An arginine-rich surface with aromatic side chains set into it poses a double problem: a binder has to accommodate the positive charge and cover the greasy patches without burying polar groups unpaired. The site here, on a 4'-phosphopantetheinyl transferase domain-containing protein from Peronosporaceae, is such a surface, formed mostly by helices.

Target sequence: MVRTVYGIGVDVALIARFERSYARFGKRLLTRAFHPIEITEFHARARNDRATYLASRWALKEATFKAFQRYRVRFPEIYAVQRGLEIHTAVPTGLPVAEESKALRIEFSGETEELAKQLQLVEPLVSISHDGNYAVAYVLLQQEID

Starting design, a 64-residue minibinder: FDFDFDIFSFFFSDDFDPDERFRRAFRLYLAVDENASRVGRRNSRKYRILLELAEALMEEALDQ

The two are predicted to dock like this:
Amino acid sequence: MVRTVYGIGVDVALIARFERSYARFGKRLLTRAFHPIEITEFHARARNDRATYLASRWALKEATFKAFQRYRVRFPEIYAVQRGLEIHTAVPTGLPVAEESKALRIEFSGETEELAKQLQLVEPLVSISHDGNYAVAYVLLQQEID
Amino acid sequence: FDFDFDIFSFFFSDDFDPDERFRRAFRLYLAVDENASRVGRRNSRKYRILLELAEALMEEALDQ
């Protein structure tokens, strides 16, 4: 098994645009563009943090779409969840180590999941950050080929 | 702000699948909204017309 990079994508989203677009289109936008898990998480967020959440998850979908290159994957079928990290071995270090570790992980559903399996994609890497007016998402798709 | 397709074909053709229509409509809406805000012209007639057009395309895409 050789693990190689399949594709990379990055996208930056202006948070205020999502505040205005949600105010205009409401849940119709959510159901059209977002996975049910994302809609649940959106509603669980404090109201002043919801636009940042939408912007970050839209940036995730755009970055993922770019990373799939020629394939047009479906935005509601791309989402992320926080998962606990499994630590099987720790390297010896004098540096502080986090007591709890969670990682953001990309999940696919539906036809996008089937495509990911056909492409032999494994462990997509994602990082999301926001500062001031912007959210950014960085996605790296990895492929394991026999 | 660039379109990677013929804007006339987008407005008057049904040859895009529903997901592509939605992505393009929303990207257009976001672009019109940002430009109107950035240049301080959200209330100008030109930008109101563009925003109304973008909103109409969004309504079509959301009615799927």

The binder met the site through its second and third helices. Below, edited residues belong to the binder and their contact partners to the target. Each variant was compared with the baseline, the best design up to that point. All structures and outcomes are model predictions, and none was tested experimentally.

The first variant changed Asp63 to Ala, on the third helix, where the aspartate formed a salt bridge with Arg28. The modelled interface was essentially unchanged. Alanine made no lasting contact, but the binder's Glu59 also paired with Arg28, which may have made this bridge dispensable.

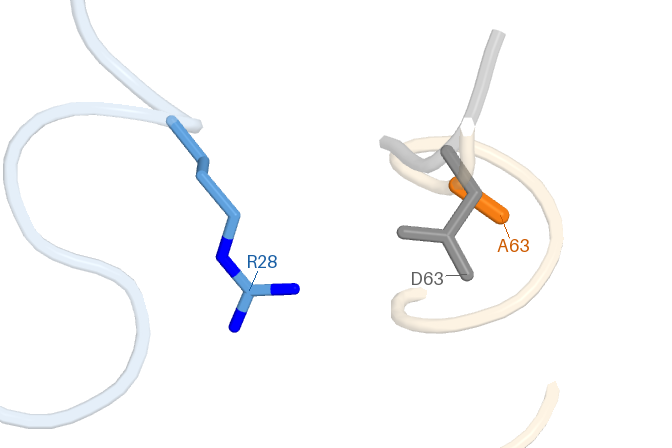
Asp63 to Ala beside Arg28, with the old side chain in gray, the new one in orange and target residues in blue. Each close-up shows one of several predicted models, with close polar atoms joined by dashes; the description keeps to bonds found in a majority of the models.

Glu34, on the second helix, lay against Leu14 and formed a salt bridge with Arg17. Changing it to Asp left the modelled interface about level. The shorter acid lost Leu14 but still paired with Arg17.

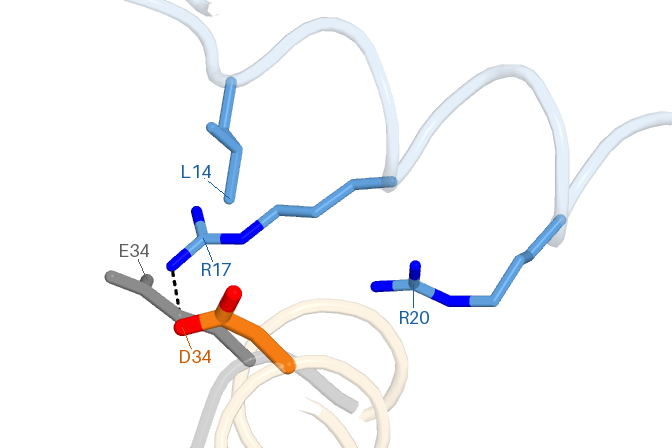
Glu34 to Asp, with the target's Leu14, Arg17 and Arg20.

Next came Phe26 to Ile together with Arg27 to Lys. On the second helix, the phenylalanine nestled among Phe18, Ser21, Leu29 and Trp58, while the arginine paired with Glu62. The modelled interface deteriorated. Isoleucine reached only Trp58 and lysine found no regular partner, so either loss could have contributed.

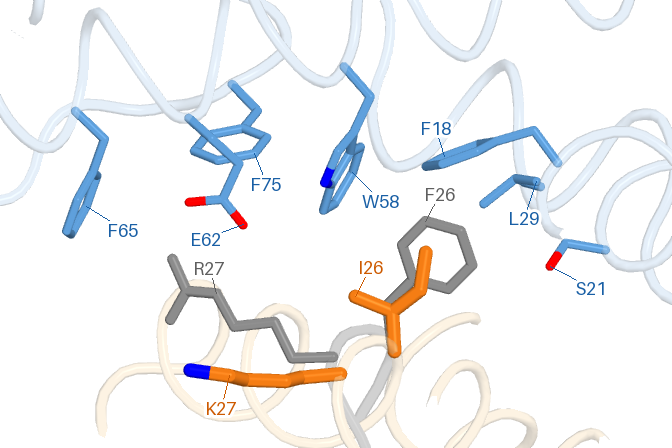
Phe26 to Ile and Arg27 to Lys, with target residues including Phe18, Leu29, Trp58 and Glu62.

Asp33 to Trp was combined with Glu55 to Asp, altering acids that paired with Arg20 and Arg24, respectively. There was little change in the modelled interface. Tryptophan lay against Arg17 and Arg20, perhaps making up in surface contact for the lost salt bridge, and Asp55 held on to Arg24.

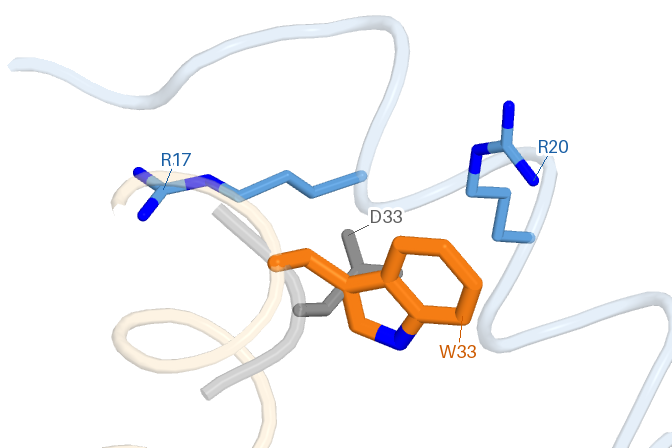
Asp33 to Trp, with the target's Arg17 and Arg20.

Ala61 to Ile enlarged a third-helix residue that only grazed Arg32. The modelled interface held steady. Isoleucine made no persistent contact, so its added bulk apparently had nothing to cover.

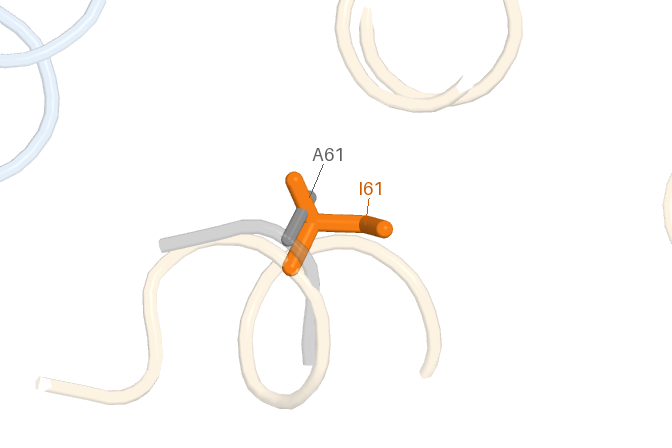
Ala61 to Ile, with no target residue near enough to draw.

Phe26 to Val replaced the ring lying among Phe18, Ser21, Leu29 and Trp58, and the modelled interface deteriorated. Valine touched only Trp58, and the binder's Phe22 also lost Leu29. A small branched side chain probably could not fill the space.

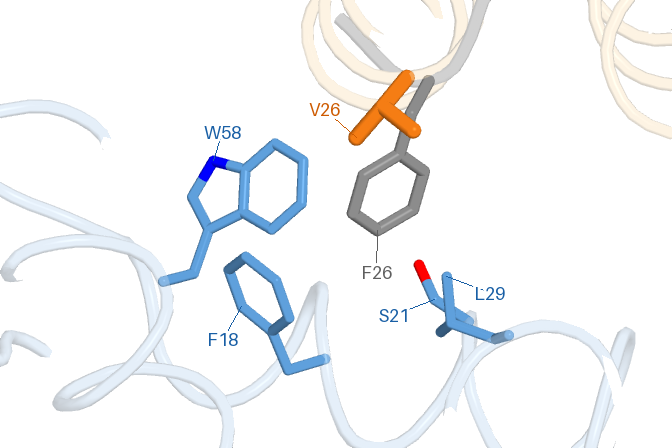
Phe26 to Val, with the target's Phe18, Ser21, Leu29 and Trp58.

Another variant joined Arg27 to Thr with Glu55 to Ala, at residues that formed salt bridges with Glu62 and Arg24. The modelled interface stayed much the same. Threonine had no stable partner and alanine merely brushed Arg24 and Phe25. The binder's Glu59 also let go of Arg24, but its Glu52 took up that arginine, possibly compensating. Doing without the Glu62 bridge here suggested that position 26 had been the problem in the earlier Ile and Lys pair.

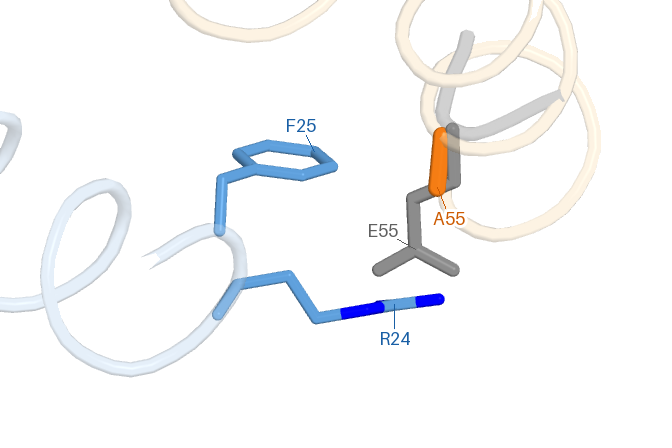
Glu55 to Ala, with the target's Arg24 and Phe25.

Phe22 to Tyr added a hydroxyl to a second-helix ring that sat against Leu29, Arg32, Ala33 and Trp58. The modelled interface deteriorated sharply. Tyrosine kept the other partners but lost Leu29. A snug, largely nonpolar pocket may have offered the hydroxyl neither room nor a hydrogen bond, displacing the ring.

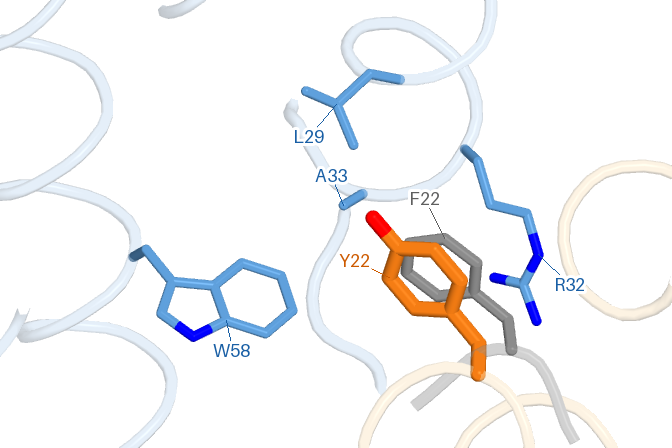
Phe22 to Tyr, with the target's Leu29, Arg32, Ala33 and Trp58.

Glu20, early in the second helix and only in fleeting contact with Arg72, became Asp. This made no real difference to the modelled interface. Aspartate did form a salt bridge with Arg72, but such a pair on a target loop may gain little over contact with water.

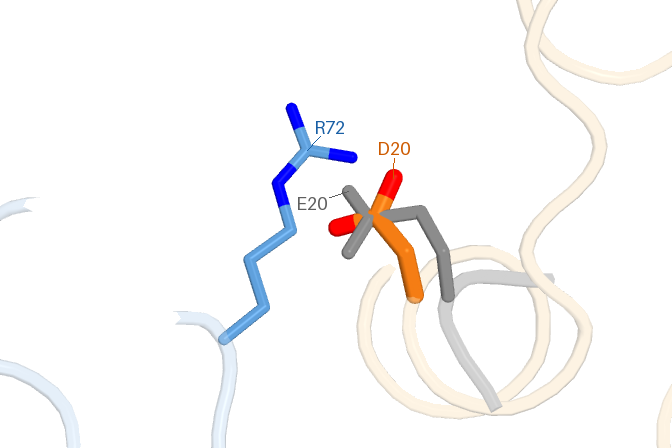
Glu20 to Asp, with the target's Arg72.

Phe26 to Gln put an amide where the ring had met Phe18, Ser21, Leu29 and Trp58. The modelled interface deteriorated. Only the Trp58 contact survived, and the binder's Arg27 lost its bridge to Glu62. As with valine, the missing ring was a likely cause.

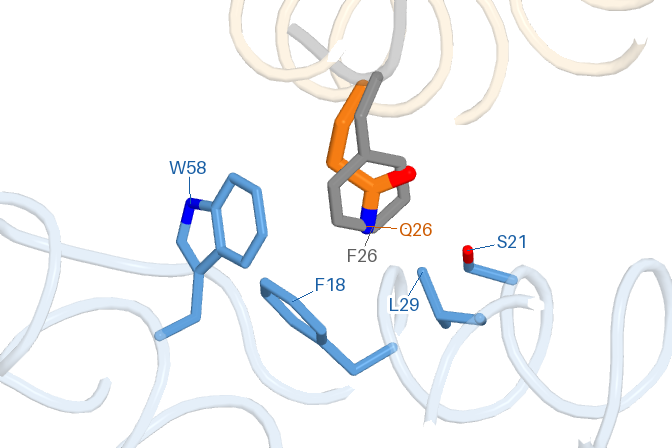
Phe26 to Gln, with the target's Phe18, Ser21, Leu29 and Trp58.

Phe26 to Leu offered those same partners a flexible hydrophobic side chain. Here too the modelled interface deteriorated, and leucine reached Trp58 alone. Since polar and aliphatic replacements had shed the same contacts, the pocket seemed to need the breadth of an aromatic ring, beyond simple greasiness.

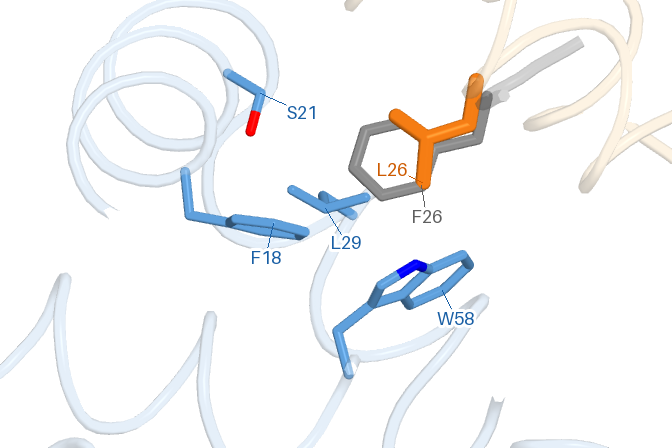
Phe26 to Leu, with the target's Phe18, Ser21, Leu29 and Trp58.

Glu34 to Gln neutralized the acid that touched Leu14 and paired with Arg17. The modelled interface was about as good as before. Glutamine kept both neighbors and hydrogen-bonded to Arg17, suggesting that a full charge was optional.

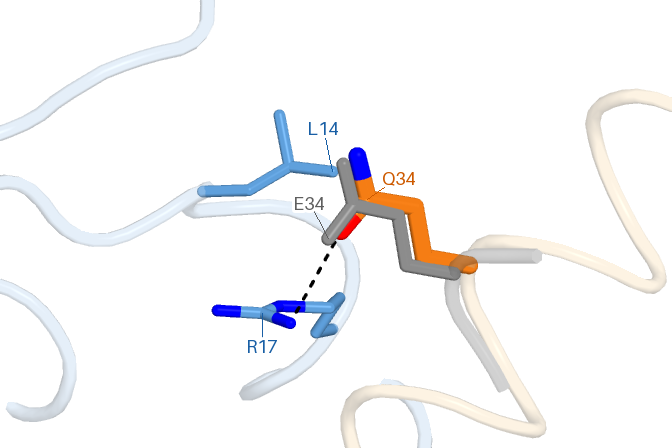
Glu34 to Gln, with the target's Leu14 and Arg17.

Ser37 to His changed a residue late in the second helix that hydrogen-bonded to Arg20. The modelled interface improved, and this variant became the baseline. Histidine rested against Arg20, its ring plausibly covering more of the arginine than a small hydroxyl could.

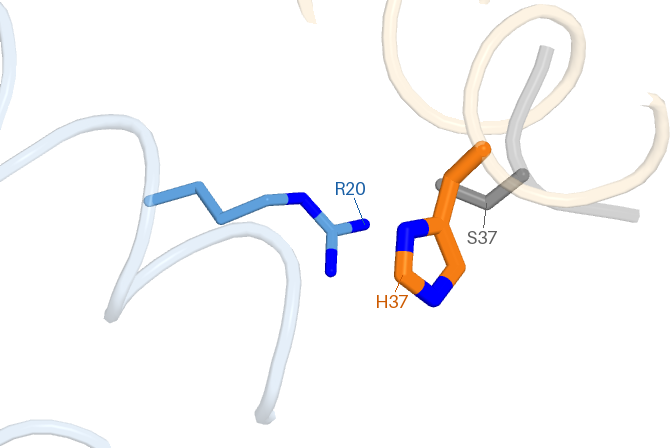
Ser37 to His, with the target's Arg20.

With His37 in place, Glu34 to Gln was tried again, the glutamate still touching Leu14 and pairing with Arg17. The modelled interface remained comparable. Glutamine contacted both without a hydrogen bond this time, another sign that the polar link mattered little.

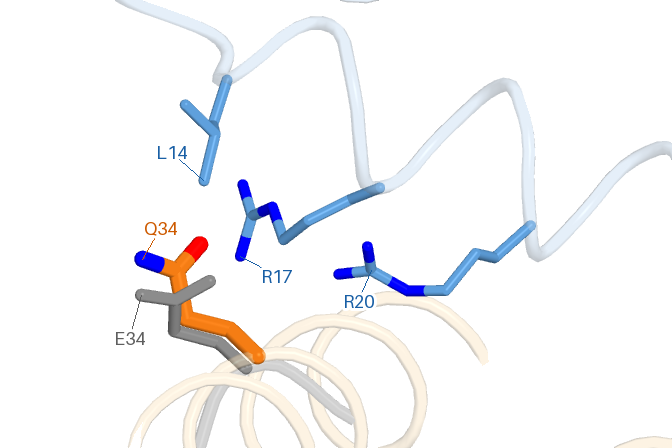
Glu34 to Gln, with the target's Leu14, Arg17 and Arg20.

Leu30 to Gln then came together with Glu34 to Asp. The leucine, midway along the second helix, lay against Arg17 and Phe18, and the glutamate against Leu14 and Arg17. The modelled interface improved, and both edits were carried into the baseline. Gln30 kept the leucine's neighbors and added a hydrogen bond to Ser21, while Asp34 retained the Arg17 bridge. Elsewhere, the binder's Asp17 and Glu20 engaged Arg72 and its Tyr29 reached Arg24. Asp34 alone had been neutral on the starting design, which hinted at a role for the new hydrogen bond, but Gln30 was never tried separately.

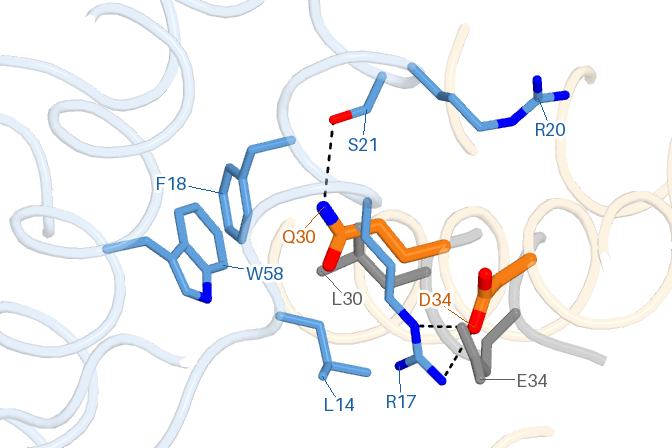
Leu30 to Gln and Glu34 to Asp, with target residues including Leu14, Arg17, Phe18 and Ser21.

Leu62 to Asp placed an acid on the third helix where leucine lay against Phe25, Arg28 and Arg32. The modelled interface deteriorated severely. Aspartate formed salt bridges with both arginines but gave up Phe25, and the binder's Phe22 lost Leu29. The new charge pairs probably could not repay the lost nonpolar contact and the cost of stripping water from a carboxylate.

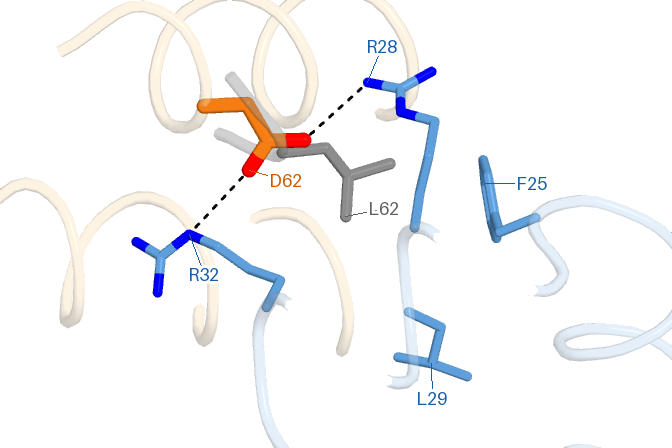
Leu62 to Asp, with the target's Phe25, Arg28, Leu29 and Arg32.

Asp19 to His was paired with Ala61 to Ile. Near the start of the second helix, the aspartate bridged Arg32 and Arg74, while in this baseline the alanine's backbone hydrogen-bonded to Arg32. The modelled interface deteriorated. Histidine touched Arg74 and Phe75 and hydrogen-bonded to the Phe75 backbone, but the salt bridges were gone, and isoleucine only skimmed Arg32. Ile61 had been harmless earlier, making the lost acid the likelier cause, although both edits loosened the hold on Arg32.

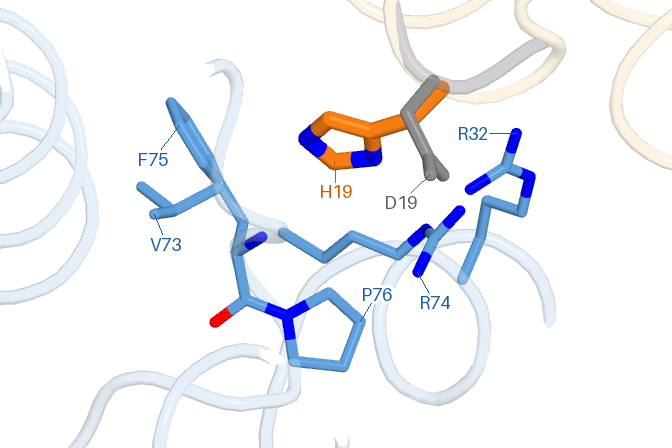
Asp19 to His, with target residues including Arg32, Arg74 and Phe75.

Gln64 to Glu added a charge to the binder's terminal residue, which had marginal contact with Arg32. The modelled interface hardly moved. Glutamate stayed just as distant, apparently too far out for a salt bridge.

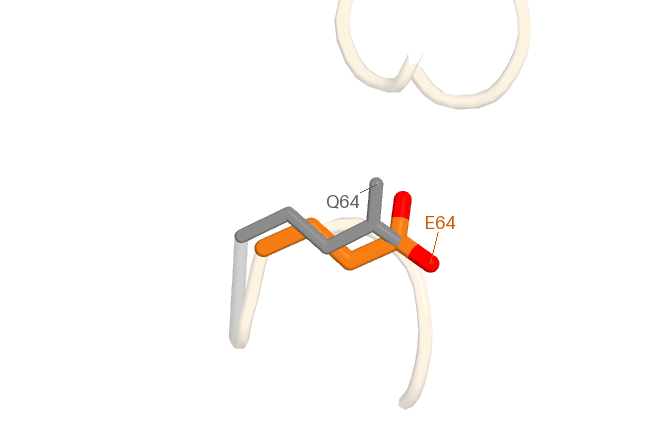
Gln64 to Glu, with no target residue within drawing range.

Arg48 to Lys and Glu59 to Asp both altered the third helix, where the arginine had no regular target contact and the glutamate bridged Arg24 and Arg28. The modelled interface was on a par with the baseline. Lysine made no contact either, and aspartate lost Arg24 but kept Arg28, adding a backbone hydrogen bond to it. The binder's Glu55 still served Arg24, which may have cushioned the loss.

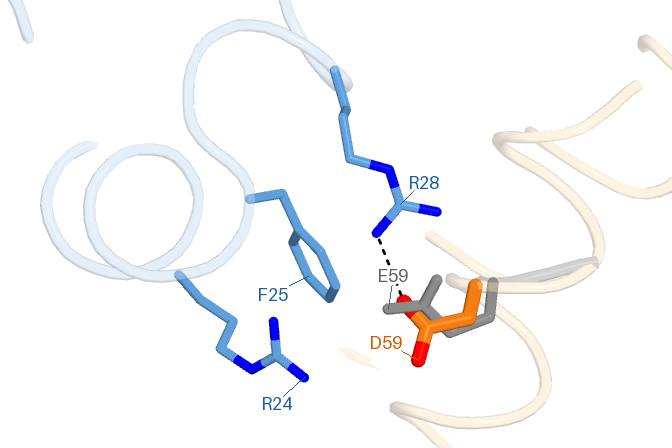
Glu59 to Asp, with the target's Arg24, Phe25 and Arg28.

The best design overall carried Leu30 to Gln, Glu34 to Asp and Ser37 to His. Its modelled interface was confidently predicted and greatly improved over the start.

Final design: FDFDFDIFSFFFSDDFDPDERFRRAFRLYQAVDDNAHRVGRRNSRKYRILLELAEALMEEALDQ

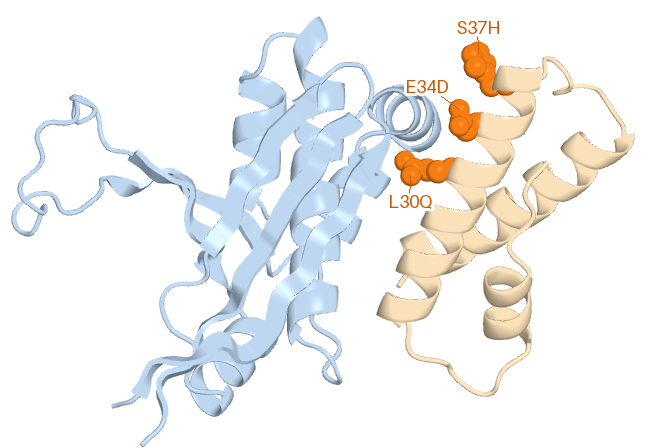
The final complex, with the target in pale blue, the binder in pale orange and the side chains that differ from the start as orange spheres.

For this target, the predictions favored a closely fitted nonpolar core. That meant phenylalanine at binder positions 22 and 26, against the target's Leu29 and Trp58, and leucine at 62, against Phe25. The changes to avoid were a hydroxyl on the ring at 22, a smaller nonaromatic side chain at 26, and an acid at 62, however inviting the nearby arginines looked.

Around that core, the predictions favored histidine at binder position 37 against the target's Arg20, and glutamine at 30 reaching Ser21, in combination with aspartate at 34. An acid at 19, between the target's Arg32 and Arg74, also seemed worth keeping. The binder's acids at 33, 34, 55 and 63 were each replaceable in the variants tried, and an extra salt bridge did not by itself improve the modelled interface. Charge pairing suited the rim, provided it left the nonpolar contacts intact.